A nanobody against a bacterial DUF2442 domain-containing protein

The binder covered a surface of mixed character on this bacterial DUF2442 domain-containing protein. Short helices and the loops around them brought aromatic rings, acidic side chains and exposed backbone together, with the start of the chain at one edge.

Target sequence: MFTEVVKAEYAGGYRVRLWFNDHVEKTVDLENSLRGKVFEPLKNPELFKRFSVKFNTIEWENGADFAPEYLYALPVAD

Starting nanobody sequence: QVQLQESGGGLVQAGGSLRLSCAASGNISSFHSKGWYRQAPGKEREFVAAIHYDGGAIYADSVKGRFTISRDNAKNTVYLQMNSLKPEDTAVYYCASDSIRYWGQGTQVTVSS

Structure prediction before any mutation:
């Protein structure tokens, strides 16, 4: 079974609440994941909030995304 | 035209190494994460590794420490370095982009004991 994000909601700070296709629901903190050229602009909170679910994961307008397997492996943040 | 093309598969003895390449073309974005999956005979296709534009990577537990994913963003190409290969690594290896939206045709890796 492939890991798929089916829904995502902003949860304050750099947190995103995620729903996966296996019915797992969890909030993850992406603050320490925003490293590198394409992710650095997302440290601006106004840009960080502008994500959508595309192609079974979350994606921002600048083309940044995370592999769903990466998101699935992140520890739960409340 | 093929939008994802794998290469570098073959036959190797256990303990050996192979390096797979996957060139992306056409509408496939160079900014999106790319990954490798594999399918052994009689089994379902399974996740191997994925890499983000800026090099962050995630691995399946079965390959951690032995496989390394990397990418060359200028060439829109992703690589899989496979070291310390085991017979259980025998599979068709598929490149994927935009999560599992785009797939290559696959390349056979066979590890003999």
């Amino acid at each position: 079974m492939f890991t798929e994000v089916v829904k995502a909601e902003y949860a304050g700070g750099y947190r995103v609440r995620l729903w996966f296709n296996d019915h797992v629901e969890k909030t993850v903190d992406l603050e320490n994941s925003l490293r590198g050229k394409v992710f650095e602009p997302l440290k601006n909170p106004e840009l960080f909030k502008r994500f959508s679910v595309k192609f079974n994961t979350i994606e921002w307008e600048n083309g940044a995304d995370f592999a769903p397997e990466y998101l699935y492996a992140l520890p739960v943040a409340d | 035209q093929v939008q994802l093309q794998e290469s570098g598969g073959g036959l190797v003895q256990a303990g050996g190494s192979l390096r797979l390449s996957c060139a992306a073309s056409g509408n496939i974005s160079s900014f999106h994460s790319k990954g490798w999956y594999r399918q052994a005979p009689g089994k379902e296709r399974e996740f191997v590794a994925a890499i983000h534009y800026d090099g962050g990577a995630i691995y399946a537990d079965s390959v951690k420490g032995r496989f390394t994913i990397s990418r060359d963003n200028a060439k829109n190409t992703v690589y899989l370095q496979m070291n310390s290969l085991k017979p259980e690594d025998t599979a068709v290896y598929y490149c994927a982009s935009d999560s599992i939206r785009y797939w290559g045709q696959g390349t056979q890796v066979t590890v003999s004991s």

All structures and binding effects described here were inferred by computation, and none was observed experimentally. Residues are numbered sequentially along each chain, without an antibody numbering scheme.

At the start, the binder's CDR1 lay against target Gly63, Asp65 and Ala67. CDR2 reached the target stretch from Gly36 to Phe39 and the region from Phe66 to Tyr70, while CDR3 met target Phe55, Pro68 and Phe2. Framework residues also touched target Phe2 and Glu69. Each variant was compared with its parent, the best design up to that point. Substitutions always refer to the binder.

1. There was reason to expect that Y53K+S99N made binding much weaker. In the parent, Tyr53 of CDR2 rested against target Val38, and Ser99 of CDR3 hydrogen-bonded to the backbone of target Phe55 and touched Pro68. The variant could not be placed reliably on the target, so its contacts are unknown. A charged lysine may have suited the valine poorly, or the larger asparagine may have disturbed the backbone bond. The parent was kept.

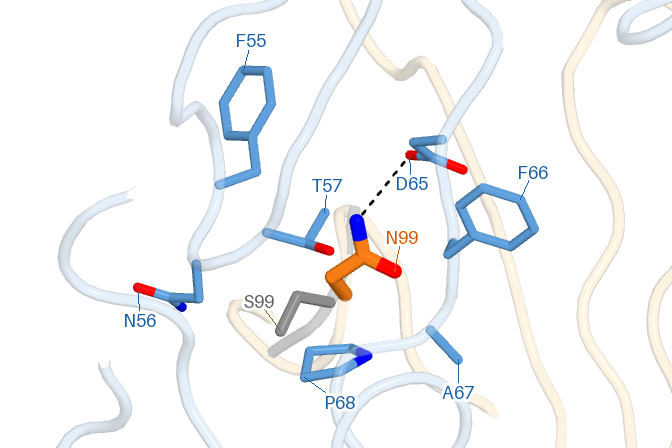
S99N near target Phe55, Asn56, Thr57 and Pro68, with the old side chain in gray, the new one in orange and target residues in blue. Only one of the repeated predictions is pictured each time, with dashes for its possible hydrogen bonds; the discussion ignores those that don't recur across predictions.

2. The predicted outcome of Y53T+R101T was a large loss of binding. Tyr53 had touched target Val38, and Arg101 of CDR3 had lain against target Phe55. Again no dependable pose emerged. Threonine is short and branched, and may have lacked the reach to replace either residue, but the two effects could not be separated. Neither substitution was retained.

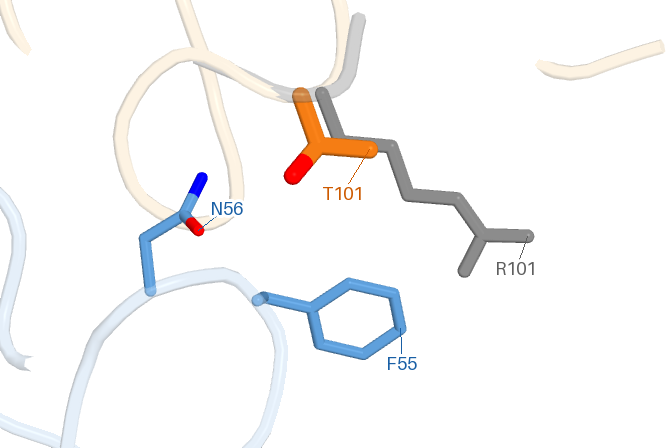
R101T beside target Phe55 and Asn56.

3. The H52Q+I58V variant was predicted to bind better. Both positions are in CDR2. Gln52 preserved the histidine's hydrogen bond to the backbone of target Ala67 and its contacts with Phe66 and Tyr70, but no longer touched Phe39. Val58 covered target Glu69 and Tyr70 as isoleucine had. Binder Tyr53 gained contacts with target Gly36 and Phe39, while binder Asp98 left Phe55 and came near the like-charged Glu59. A more flexible residue at 52 and a smaller one at 58 may together have let the loop settle more closely. This variant became the parent.

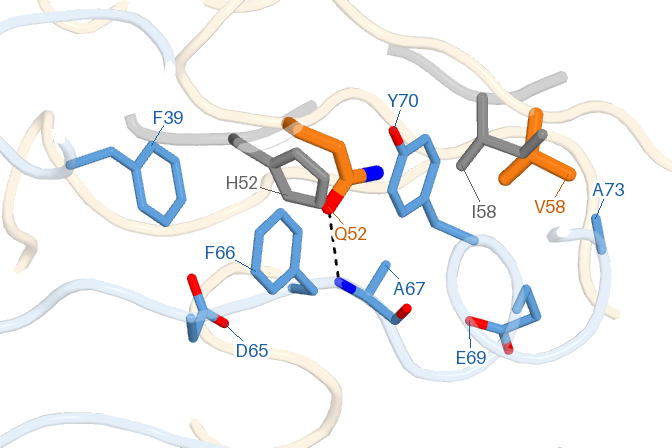
H52Q+I58V among target Phe39, Phe66, Ala67, Glu69 and Tyr70.

4. For A57T+D98G, the prediction was essentially no effect on binding. Ala57 in CDR2 had no lasting target contact, and threonine only grazed target Tyr70. Asp98 in CDR3 had sat near the target's acidic Glu59 and Asp65, whereas glycine just brushed Phe55 and Asp65. Removing a like charge looks helpful on paper, but this pair brought no clear benefit, and the parent stayed.

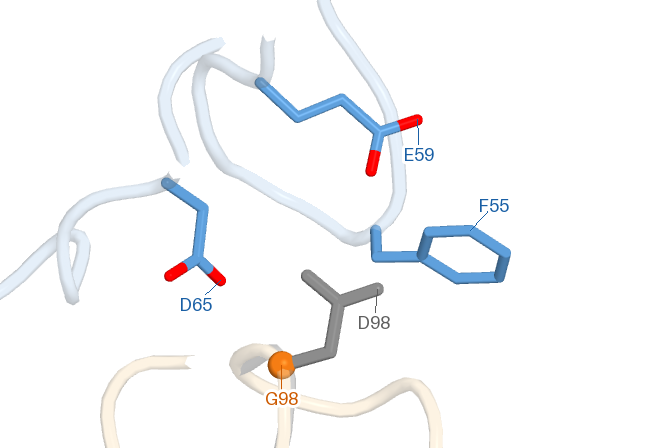
D98G near target Phe55, Glu59 and Asp65.

5. With D54L+S99P, modelled binding deteriorated sharply. The binder shifted on the target. In CDR2, Asp54 had contacted target Arg35, and leucine met Gly36 instead. Ser99 had hydrogen-bonded to the backbone of target Phe55 and nestled against Thr57 and Pro68, but proline lay against Glu59 and Asp65. Binder Tyr53 also lost target Lys37 and Phe39, and Val58 lost Tyr70. Proline has neither a hydroxyl nor a backbone NH to donate a hydrogen bond, which could explain the slip, although leucine may have contributed. The variant was dropped.

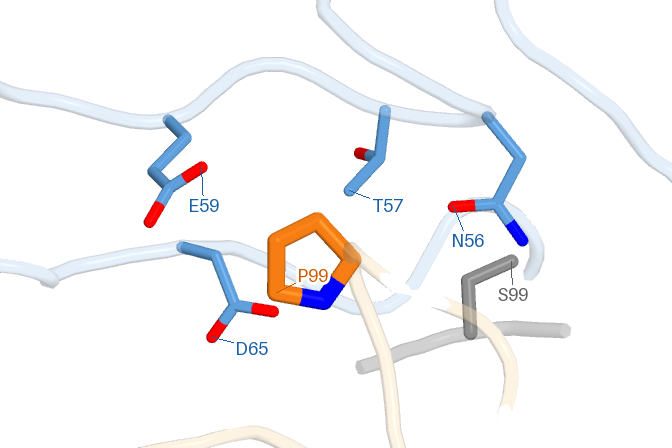
S99P with target Asn56, Thr57, Glu59 and Asp65, the old binder laid onto the new pose.

6. Introducing F31Y+I100M was expected to weaken binding. Phe31 in CDR1 had touched target Lys37 and Val38, and tyrosine kept only Val38. Ile100 in CDR3 had reached target Phe2, Phe55 and Asn56, and methionine kept only Phe2. Binder Tyr53 also lost Gly36 and Phe39. New contacts from binder His32 to target Asp65 and from Gln52 to Phe39 apparently did not compensate for this thinner packing. The parent was unchanged.

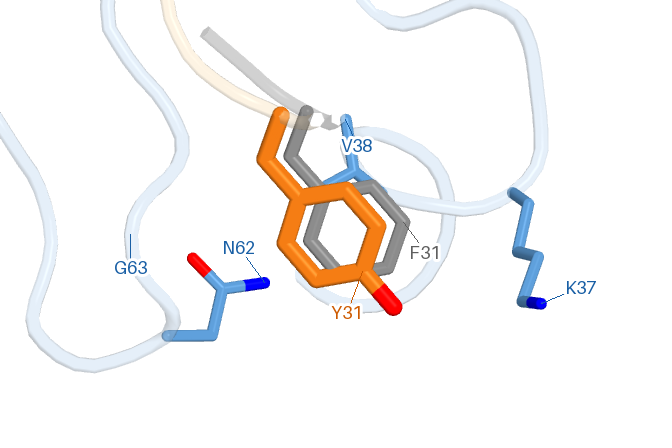
F31Y beside target Lys37, Val38, Asn62 and Gly63.

7. There were grounds to expect much weaker binding from A50S+Q52W. In the parent's CDR2, Ala50 lightly touched target Ala67, while Gln52 fitted against Phe66 and Tyr70 and hydrogen-bonded to the Ala67 backbone. No trustworthy complex was obtained for the variant. Histidine and glutamine had both been accommodated at 52, so tryptophan was plausibly too bulky, though an effect of the serine could not be excluded. Both were discarded.

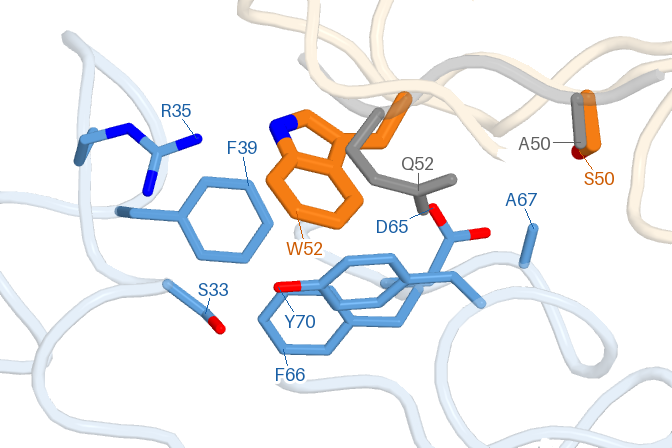
Q52W+A50S near target Phe39, Phe66, Ala67 and Tyr70.

8. The computed outcome of D54G+D98G was a gain in binding. Gly54 only skimmed target Arg35, which the aspartate had contacted more fully, and Gly98 no longer placed a negative charge near target Glu59 and Asp65. Binder Tyr53 lost its contact with Lys37. The contacts alone do not readily explain the gain. Since D98G had been neutral alongside A57T, the comparison hinted at Gly54, whose backbone freedom may suit this CDR2 turn, but neither was tested alone. Both glycines passed into the new parent.

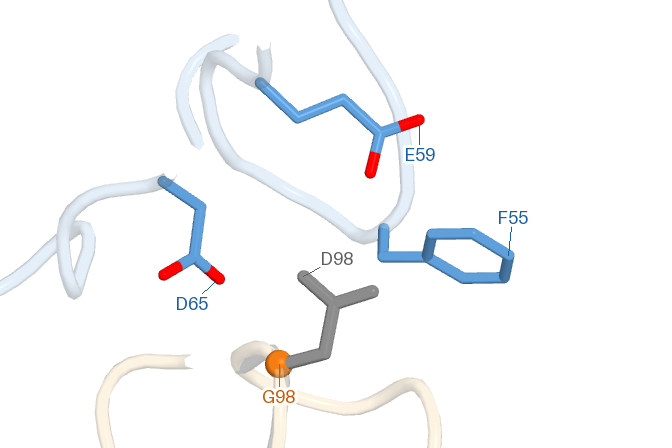
D98G with target Phe55, Glu59 and Asp65.

9. The S33A+K34M+A57T+I100R variant was predicted to bind the target better. Ile100 had touched target Phe2, Phe55 and Asn56. Arginine kept Phe2, hydrogen-bonded to the backbone of Thr3 and formed a salt bridge with Glu69, a good use of its long aliphatic stem and charged tip. In CDR1, Ala33 gave up the serine's hydroxyl interactions but retained the backbone bond to target Asp65 and contact with Phe66 and Ala67. Position 34 made no steady target contact as lysine or methionine, and Thr57 grazed Tyr70. Binder Ser99 exchanged its bond to the Phe55 backbone for a backbone bond to Asn56, and Tyr53 regained Lys37. Arg100 offered the most visible explanation, but it was not isolated. All four substitutions were carried forward.

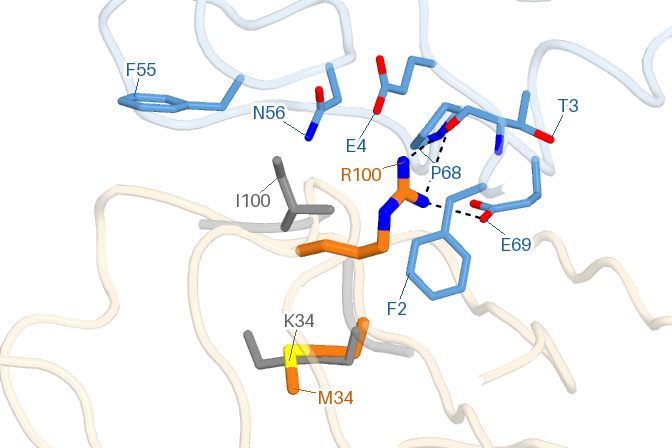
I100R+K34M with target Phe2, Thr3, Phe55, Asn56 and Glu69.

10. For G56L+G98E, the calculation indicated no real change in binding. Gly56 in CDR2 had just reached target Tyr70, and leucine lay against target Ser33, Arg35 and Tyr70. Gly98 had brushed target Ala67, Pro68 and Glu69, whereas glutamate brought a like charge near Glu59. Binder Ser99 reverted from its Asn56 bond to the Phe55 backbone. Extra packing and repulsion may have cancelled, or both may have mattered little. The parent was retained.

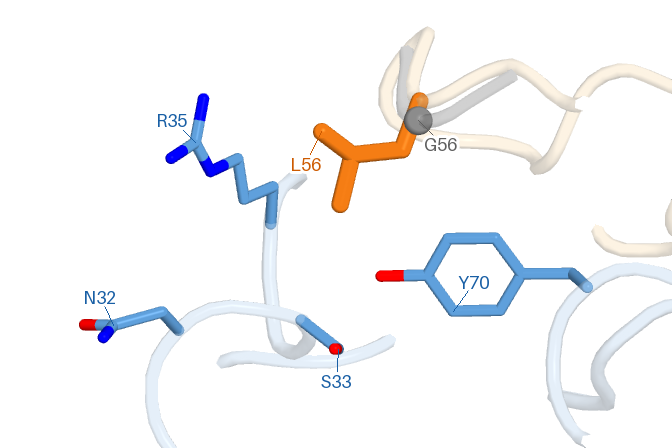
G56L beside target Asn32, Ser33, Arg35 and Tyr70.

11. Relative to the parent, predicted binding declined with H32K+G54D. His32 in CDR1 had touched target Val38 and Gly63, with hydrogen bonds to the Gly63 backbone and, through its own backbone, to Asp65. Lysine kept the Gly63 bond and formed salt bridges with Glu59 and Asp65, but lost the other interactions. Asp54 restored fuller contact with target Arg35, and binder Tyr53 lost Lys37. Salt bridges near solvent often repay little of their desolvation cost, and giving up Gly54 may also have hurt. The variant was set aside.

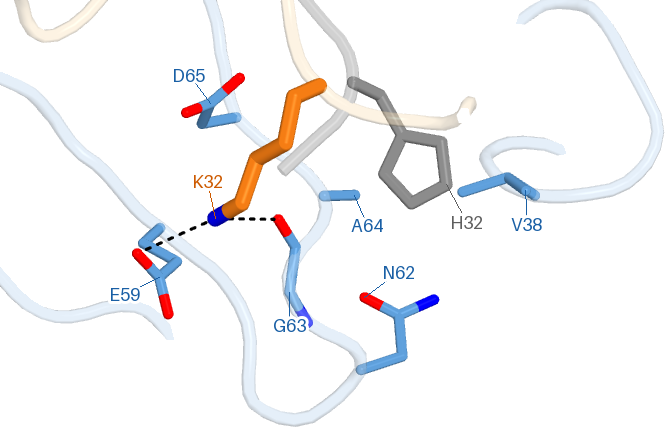
H32K near target Val38, Glu59, Gly63 and Asp65.

12. With Y53M+G98N introduced, binding was expected to weaken greatly. Tyr53 had spread across target Gly36, Lys37, Val38 and Phe39, but methionine made only glancing contact with Arg35, Gly36 and Phe39. Asn98 brushed target Asp65 in place of the glycine's light contacts. The backbone bonds from binder Ala33 to Asp65 and Ser99 to Asn56 disappeared. Together with the lysine and threonine variants, this suggested that position 53 needed a broad ring, although each had a second substitution. The parent remained.

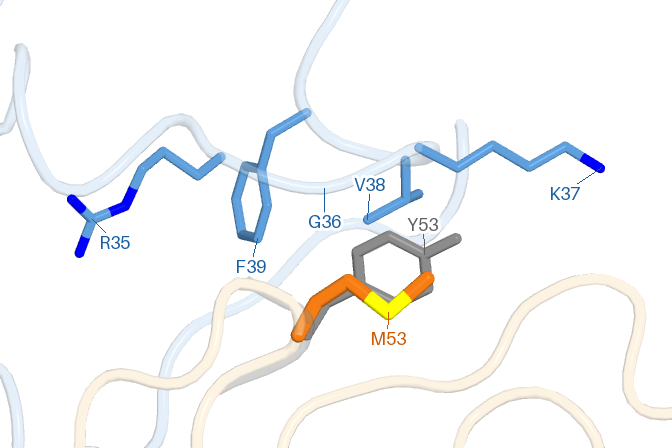
Y53M against the target stretch from Arg35 to Phe39.

13. There was reason to expect that G54I+R100K weakened binding substantially. Lys100 retained the contact with target Phe2 and the salt bridge to Glu69, but lacked arginine's bond to the Thr3 backbone. Ile54 pressed more fully against target Arg35 than glycine had, while neighbouring Tyr53 lost Lys37 and Phe39. Framework Tyr37 also lost its hydrogen bond to target Glu69. Tyr53 had lost the same contacts in the Leu54 variant, so bulk at 54 may have displaced the ring. Neither substitution was kept.

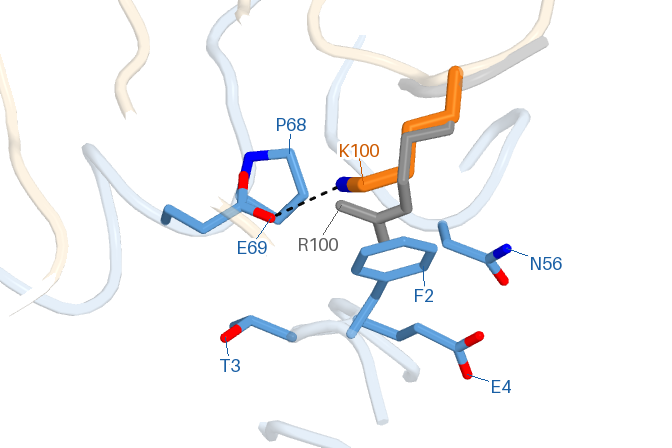
R100K with target Phe2, Thr3 and Glu69.

14. The modelled outcome of Y53F+R100S was a loss of binding. Phe53 covered target Gly36 through Phe39 just as tyrosine had, suggesting that the ring supplied this packing. Ser100 sustained none of arginine's interactions with target Phe2, Thr3 and Glu69, and binder Ser99 lost Phe55 and its bond to Asn56. The contacts thus pointed toward the short serine, without proving the missing tyrosine hydroxyl harmless. The parent stood.

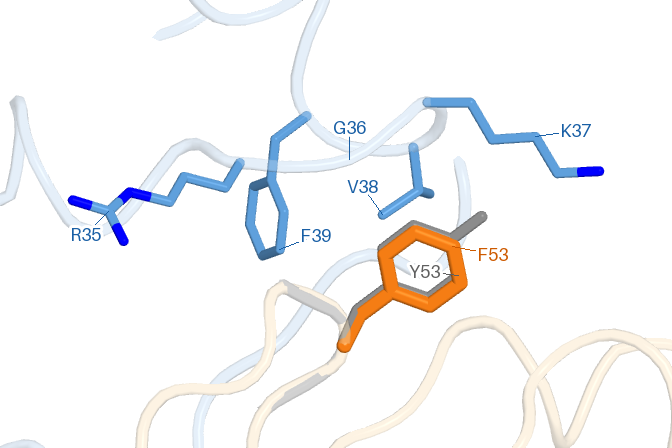
Y53F beside target Gly36, Lys37, Val38 and Phe39.

15. The F31L+R100G variant was predicted to bind far worse. In this parent Phe31 only brushed target Gly63 and Asp65, and leucine made no steady contact. Gly100 forfeited the interactions with target Phe2, Thr3 and Glu69, and the bond from binder Ser99 to Asn56 vanished again. Removing the arginine side chain seemed the likelier cause, though Phe31 might also have supported the shape of CDR1. This variant was not kept.

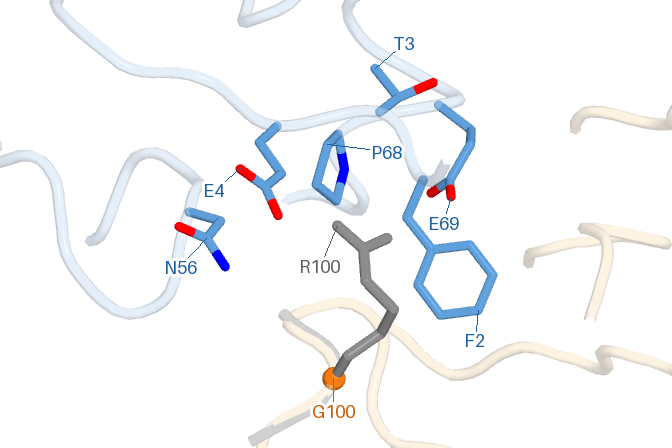
R100G near target Phe2, Thr3, Asn56 and Glu69.

16. For S99Q+R100F, the prediction was reduced binding. Gln99 touched target Phe55, Thr57 and Pro68 but lacked serine's backbone bond to Asn56. Phe100 met target Phe2 but could not reproduce arginine's bonds to Thr3 and Glu69. Binder Arg101 gained salt bridges with target Glu59 and Asp65, while framework Tyr37 lost its Glu69 bond and Trp103 lost Phe2. As in variant 11, new salt bridges to that acidic pair apparently failed to offset losses elsewhere. The parent was kept.

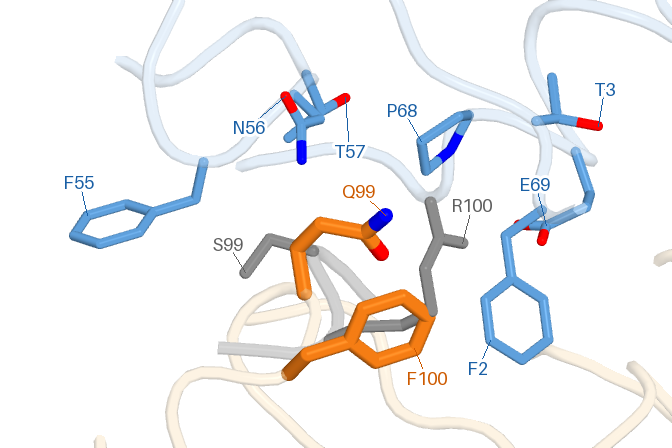
S99Q+R100F among target Phe2, Thr3, Phe55, Asn56, Thr57, Pro68 and Glu69.

The best design overall was variant 9, carrying S33A+K34M+H52Q+D54G+A57T+I58V+D98G+I100R. It was predicted to bind far better than the starting nanobody, with a confidently modelled interface.

Final nanobody sequence: QVQLQESGGGLVQAGGSLRLSCAASGNISSFHAMGWYRQAPGKEREFVAAIQYGGGTVYADSVKGRFTISRDNAKNTVYLQMNSLKPEDTAVYYCASGSRRYWGQGTQVTVSS

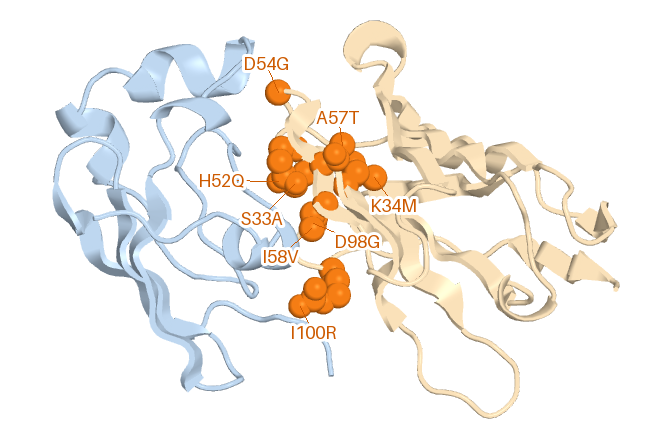
The whole final complex, with the target in pale blue, the binder in pale orange and side chains that differ from the start as orange spheres.

Because substitutions always came in groups, the preferences at single positions remain inferences. In CDR2, the predictions favored an aromatic ring at 53 across target Gly36 to Phe39, with glycine beside it at 54. They favored a moderately sized polar residue such as Gln52 to bond with the target's Ala67 backbone, and a compact hydrophobic residue such as Val58 over Glu69 and Tyr70. In CDR1, His32 and a small residue at 33 held target Gly63 and Asp65, largely through backbone hydrogen bonds.

In CDR3, the predictions favored the small Ser99 and the long Arg101 beside target Phe55, and Arg100 linking Phe2, Thr3 and Glu69. Framework Tyr37, Arg45, Phe47 and Trp103 completed the cover of target Phe2 and Glu69, and were never varied. The predictions argued against tryptophan at 52, non-aromatic residues at 53, bulky hydrophobic residues at 54, proline or larger side chains at 99, and replacing Arg100. They also gave no support to trading backbone hydrogen bonds and close packing for salt bridges to target Glu59 and Asp65.